Refining a minibinder against ErpA

The target is ErpA, an iron-sulfur cluster insertion protein from Francisella tularensis subsp. tularensis. The site combines an acidic loop and the strand that follows it with a short helix and neighbouring loops. The binder has 64 residues and three helices.

Target sequence: MSEVVQSVDPINFTEAASLKVKELIEEEGDNSLSLRVYITGGGCSGFQYAFAFDNEVKEDDMVITKNGVRLLVDSMSFQYLVGADVDYKDDVEGAYFVIRNPNAKTTCGCGSSFSV

Starting binder: SWRRRLRIAQEWFLQQYRLAKAAGDKREMRRVRRKMRRFFELQEEILGNEEFYRMVADFYKKLQ

All structures and binding effects here are computed, and only experiments could confirm them. Each mutant is built on the best design so far, called the working design, and compared with it. Replacements are always in the binder.

In the starting model, the binder's first helix lays I8, W12 and F13 over a nonpolar patch formed by target P10, M62, F78 and V82. Its second helix runs from target E59 and D60 to target M76 and Q79.

1. R4E+K35L is predicted to be harmful. In the working design, R4 in the first helix only grazes target P102 and N103, while K35 in the second rests against target D60 and M62 and hydrogen bonds to the backbone of D61. The mutant cannot be placed reliably on the target, so its contacts are unknown. Making the binder less positive may suit an acidic target poorly, but neither replacement can be blamed alone. The starting sequence remains the working design.

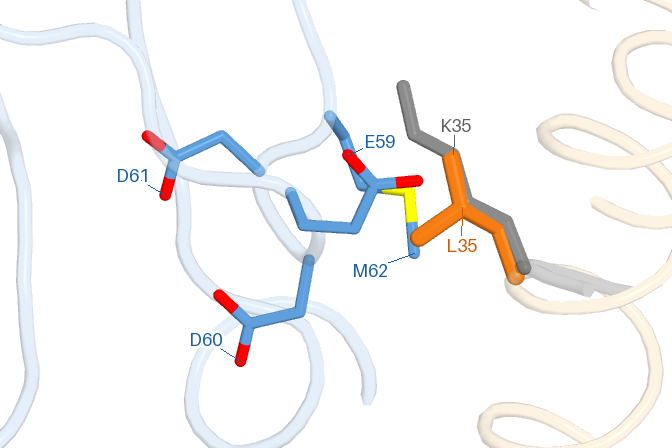
K35L is shown near target E59, D60, D61 and M62, with the old side chain gray, the new one orange and target residues blue. These views use one predicted model apiece and draw its polar contacts as dashes; a bond that most other predictions lack is treated as absent in the text.

2. R4H+W12Y+R34N+L42Q is predicted to be slightly harmful. Besides the peripheral R4, it alters W12 in the first helix, which covers target P10, M62 and F78. In the second helix it removes R34, which forms a salt bridge with target E59, and L42, which lies against target M76 and Q79. Losing nonpolar surface and a charge pair could explain the decline, though no dependable binding arrangement emerges to confirm this. The mutant is set aside.

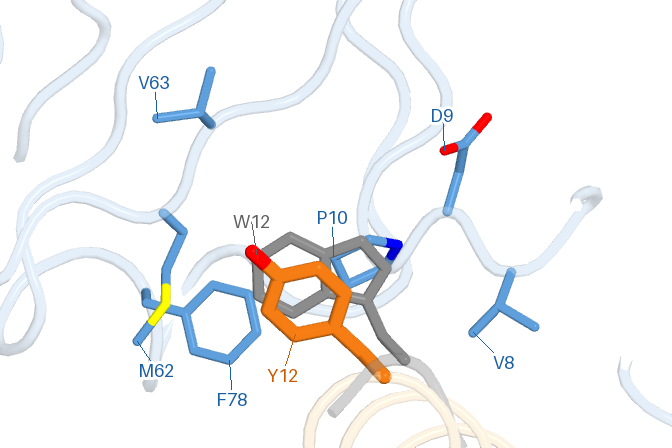
W12Y is shown with target residues including P10, M62, V63 and F78.

3. For A9W, the prediction is a harmful effect. Binder A9, in the first helix, sits just within reach of target F78 and V82. Tryptophan would match their nonpolar character, but it is far larger, and the mutant's position on the target becomes uncertain. The likely reading is that there is too little room for the ring, and alanine stays.

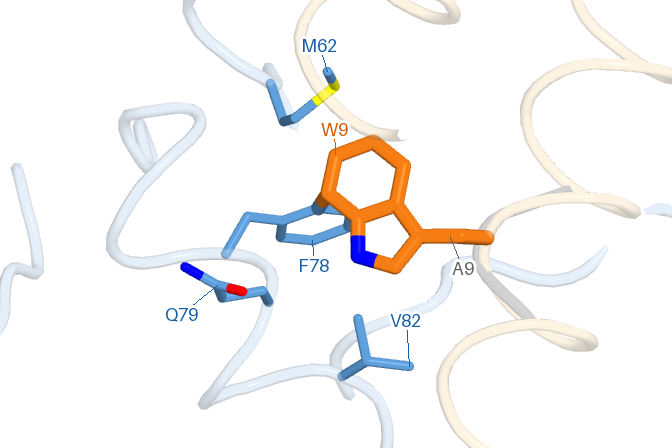
A9W is shown beside target M62, F78, Q79 and V82.

4. I46K is predicted to be slightly helpful. Near the end of the second helix, I46 has no lasting contact with the target, whereas lysine reaches target Y80. Its long, flexible chain can lie along an aromatic ring while leaving the charge in water. Binder Q43 meanwhile loses its packing and hydrogen bond with target Q79, which may limit the gain. This mutant becomes the working design.

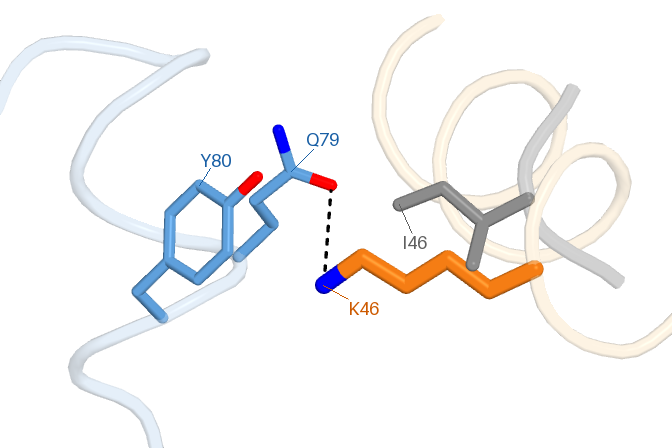
I46K is shown with target Q79 and Y80.

5. D58E is predicted to be harmless, with no clear benefit. The replacement lengthens an acidic side chain in the third helix, and neither version engages the target. Elsewhere, binder R7 gains a salt bridge with target E3 and binder R31 a hydrogen bond to the backbone of target E59, while binder K46 leaves target Y80. These distant shifts bring no net advantage, so the replacement is not adopted here.

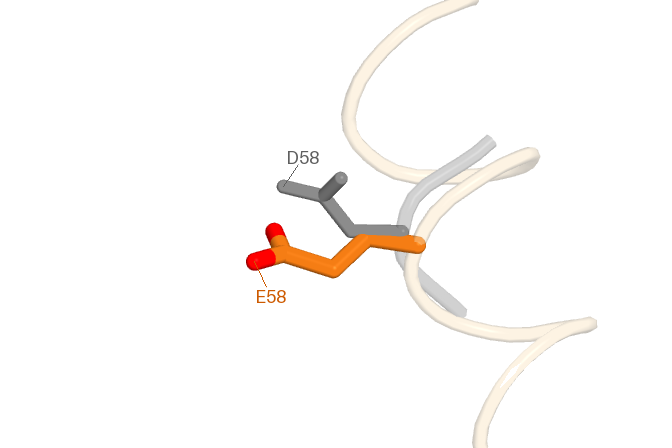
D58E is shown, with no target residue near enough to draw.

6. E11W+R34N+K35L comes out as harmful in the prediction. In the working design, E11 in the first helix touches target V8, while R34 pairs with target E59 and K35 meets target D60, D61 and M62. The mutant has no trustworthy bound model. Removing neighbouring positive charges beside the acidic loop may be costly, as may the bulky tryptophan, but the effects cannot be separated. The working design is unchanged.

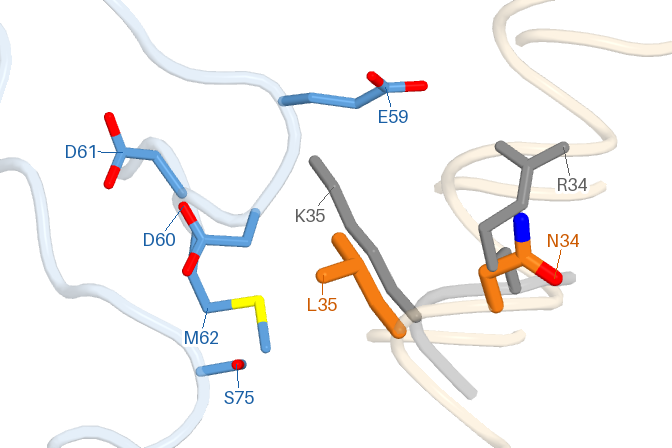
K35L and R34N are shown with target E59, D60, D61, M62 and S75.

7. K35L+K62S+Q64N is predicted to be harmless, leaving the design about level. Leucine keeps the packing against target D60 and M62 but cannot make lysine's hydrogen bond to the backbone of target D61, so that bond appears dispensable. Binder positions 62 and 64, at the end of the chain, make no steady target contact before or after. Binder A9 settles against target F78, and binder W12 shifts from target M62 and F78 to V63 and I64. The mutant is not carried forward.

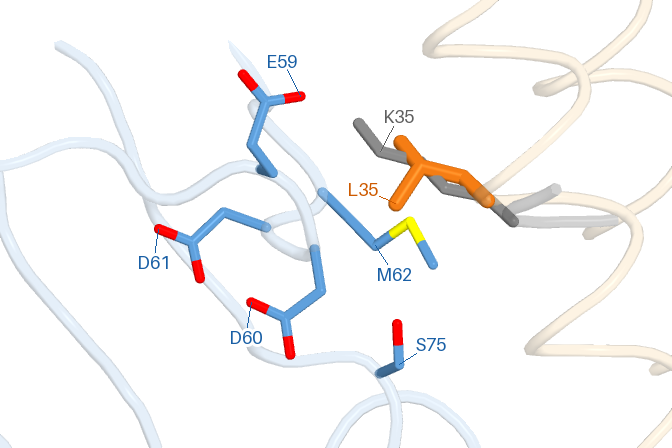
K35L is shown beside target E59, D60, D61, M62 and S75.

8. K35L+M36A+K61A is predicted to be helpful. L35 again lies against target D60 and M62, the latter a natural nonpolar partner. Binder R31 now hydrogen bonds to the backbone of target D61, as K35 did, and binder R27 gains a salt bridge with target E59, although W12 loses target F78. Binder positions 36 and 61, in the second and third helices, stay off the target. Since K35L gave no gain in the previous mutant, the alanines may contribute indirectly, but no replacement is tested alone. All three enter the working design.

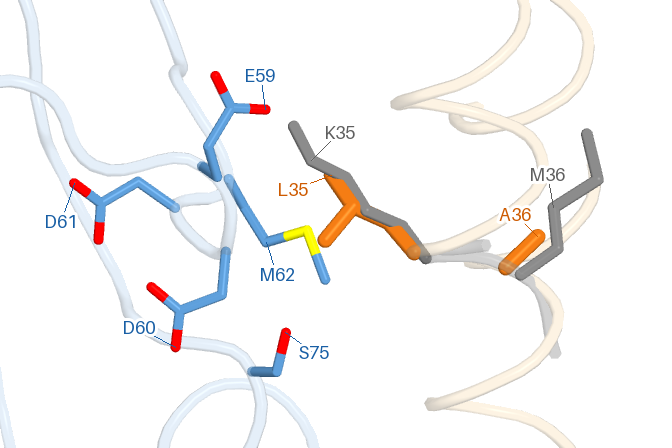
K35L and M36A are shown with target E59, D60, D61, M62 and S75.

9. With L6M+F40I+L47I+K62S, the predicted effect is helpful. Binder positions 6, 40 and 62 lie in the first, second and third helices, and 47 lies in the loop after the second. None holds a target contact in either form, so the contacts do not explain the gain. The exchanges among nonpolar side chains might adjust how the helices fit together. The whole set is kept.

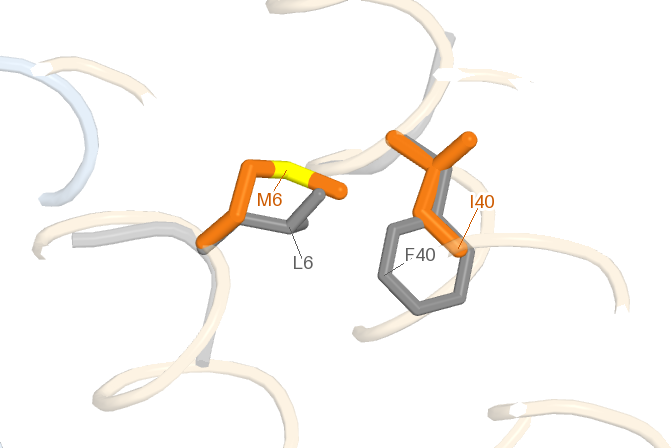
L6M and F40I are shown, with no target residue close enough to include.

10. E28A+D58E is predicted to be helpful. Neither position engages the target before or after, but binder R31 gains a hydrogen bond to the backbone of target K58, while binder F39 loses contact with target V82. E28 sits about one turn from R31 in the second helix, and removing its negative charge may ease the approach to the acidic loop. D58E alone made no difference in an earlier working design, which points toward E28A without proving it. Both are carried forward.

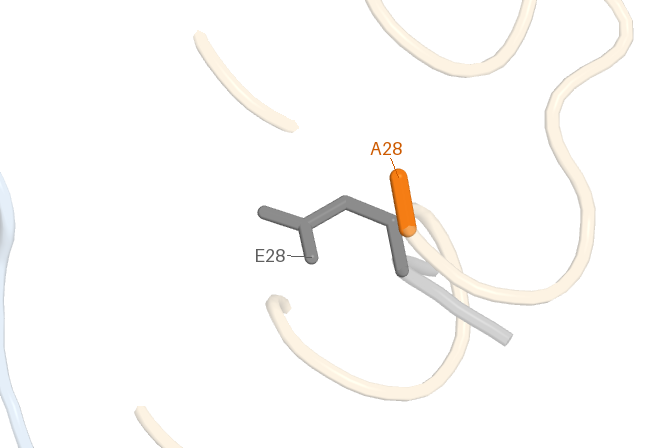
E28A is shown, with no target residue within drawing distance.

11. L42I is predicted to be harmful. In the second helix, leucine spans target S75, M76 and Q79, whereas isoleucine reaches only S75 and M76. Target Q79 also loses its packing with binder F39 and its hydrogen bond with binder Q43, and binder R31 lets go of the backbone of target E59. Isoleucine branches closer to the main chain, so shape seems to matter here even when size and polarity are preserved. Leucine is retained.

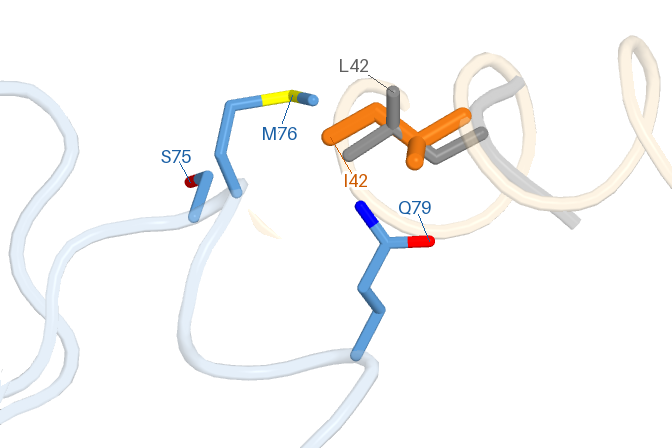
L42I is shown against target S75, M76 and Q79.

12. For W12Y alone, the computed effect is harmful. Tyrosine keeps tryptophan's contacts with target P10 and M62 and adds a hydrogen bond to the backbone of target V63. Binder E11 and R38 also gain packing with target V8 and S75, respectively. However, hydrogen bonds disappear between binder R5 and target N103, and from binder Q43 and K46 to target Q79, all present in the current working design. The smaller ring may seat the binder differently, trading a local bond for losses elsewhere. Tryptophan stays.

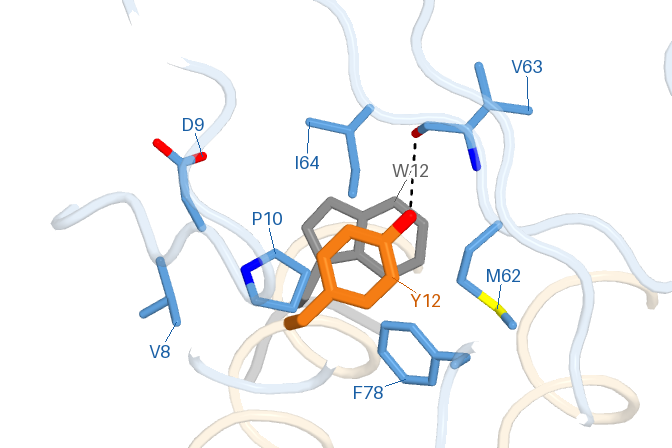
W12Y is shown among target residues including P10, M62, V63, I64 and F78.

13. R5S is predicted to be harmless but no improvement. Early in the first helix, arginine lies against target V82 and N103 and hydrogen bonds to N103, while the short serine hardly reaches either. Binder Q15 gains a hydrogen bond to the backbone of target V8, and binder R31 loses its bond to the backbone of target E59. The contacts of R5 may be worth little, or their loss may be offset. The working design keeps arginine.

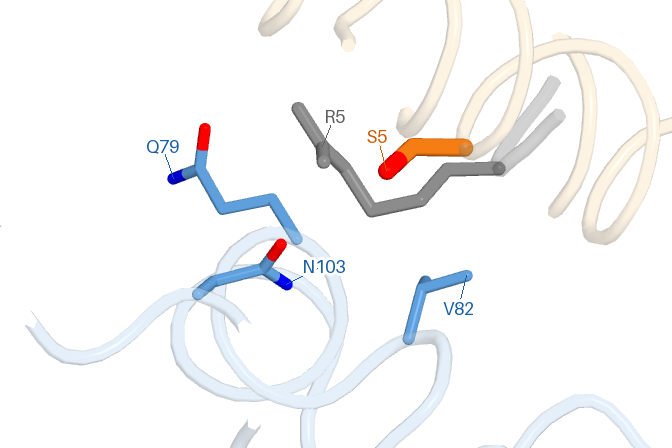
R5S is shown with target Q79, V82 and N103.

14. Q10L is predicted to be slightly helpful. Neither side chain at this first-helix position makes a lasting target contact, and the interface offers no explanation. Leucine favors helices and could steady the binder's own fold. It joins the working design.

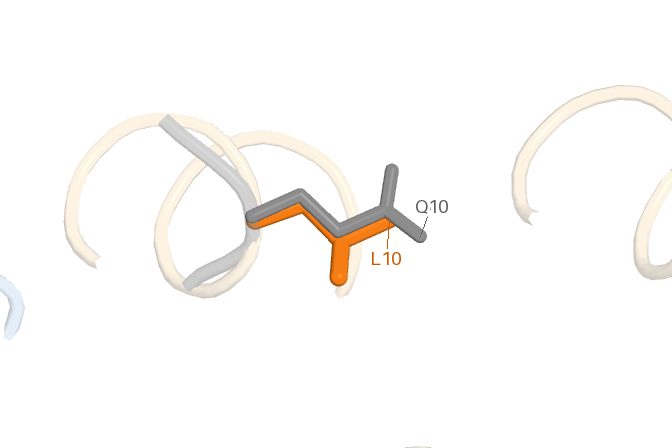
Q10L is shown, with no target residue close enough to appear.

15. E11R has a harmful predicted effect. Glutamate and arginine alike only brush target V8 from the first helix. Binder W12 gains contact with target V63, and binder Q15 packs and hydrogen bonds with target S7, but binder F39 and Q43 both lose their hold on target Q79. The charge reversal may shift the binder in a way that favors the first helix at the expense of the second. The replacement is dropped.

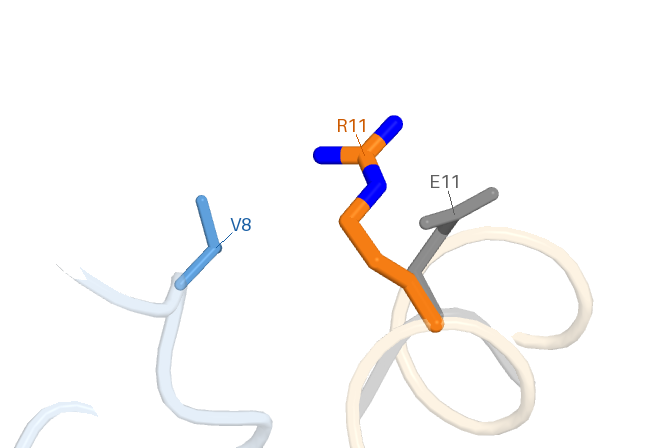
E11R is shown next to target V8.

The best design overall is mutant 14, which carries L6M+Q10L+E28A+K35L+M36A+F40I+I46K+L47I+D58E+K61A+K62S. It is predicted to be far better than the start, with moderate confidence in its modelled interface.

Final binder: SWRRRMRIALEWFLQQYRLAKAAGDKRAMRRVRRLARRFIELQEEKIGNEEFYRMVAEFYASLQ

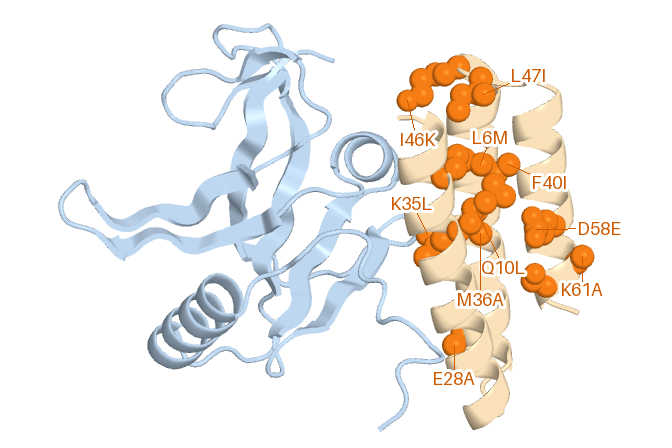
The final complex is shown with the target pale blue, the binder pale orange and side chains that differ from the start as orange spheres.

The predictions favor a nonpolar core with polar contacts at its edges. On the binder's first helix, I8, A9, W12 and F13 cover target P10, M62, F78 and V82, with small alanine preferred to tryptophan at 9 and tryptophan preferred to tyrosine at 12. On the second, the arginines R31 and R34 hydrogen bond to the backbone in and around the target's acidic loop, and leucine at 35 serves for packing against target D60 and M62. Farther along, nonpolar F39 and L42 rest on the target helix while polar Q43 and K46 hydrogen bond to target Q79. Binder I8, F13, R31, F39 and Q43 are never varied, so their roles rest on modelled contacts alone.

The predictions disfavor isoleucine at binder position 42, arginine at 11 and the combinations that remove R4 or R34. Several harmful mutants loosen contact with target Q79, so that region deserves watching, although I46K gains slightly despite such a loss. A new hydrogen bond is no guarantee of improvement, and most retained replacements lie outside the interface. What the predictions favor is keeping the shape of the central side chains and the arginines facing the acidic loop, while adjusting the helices that support them.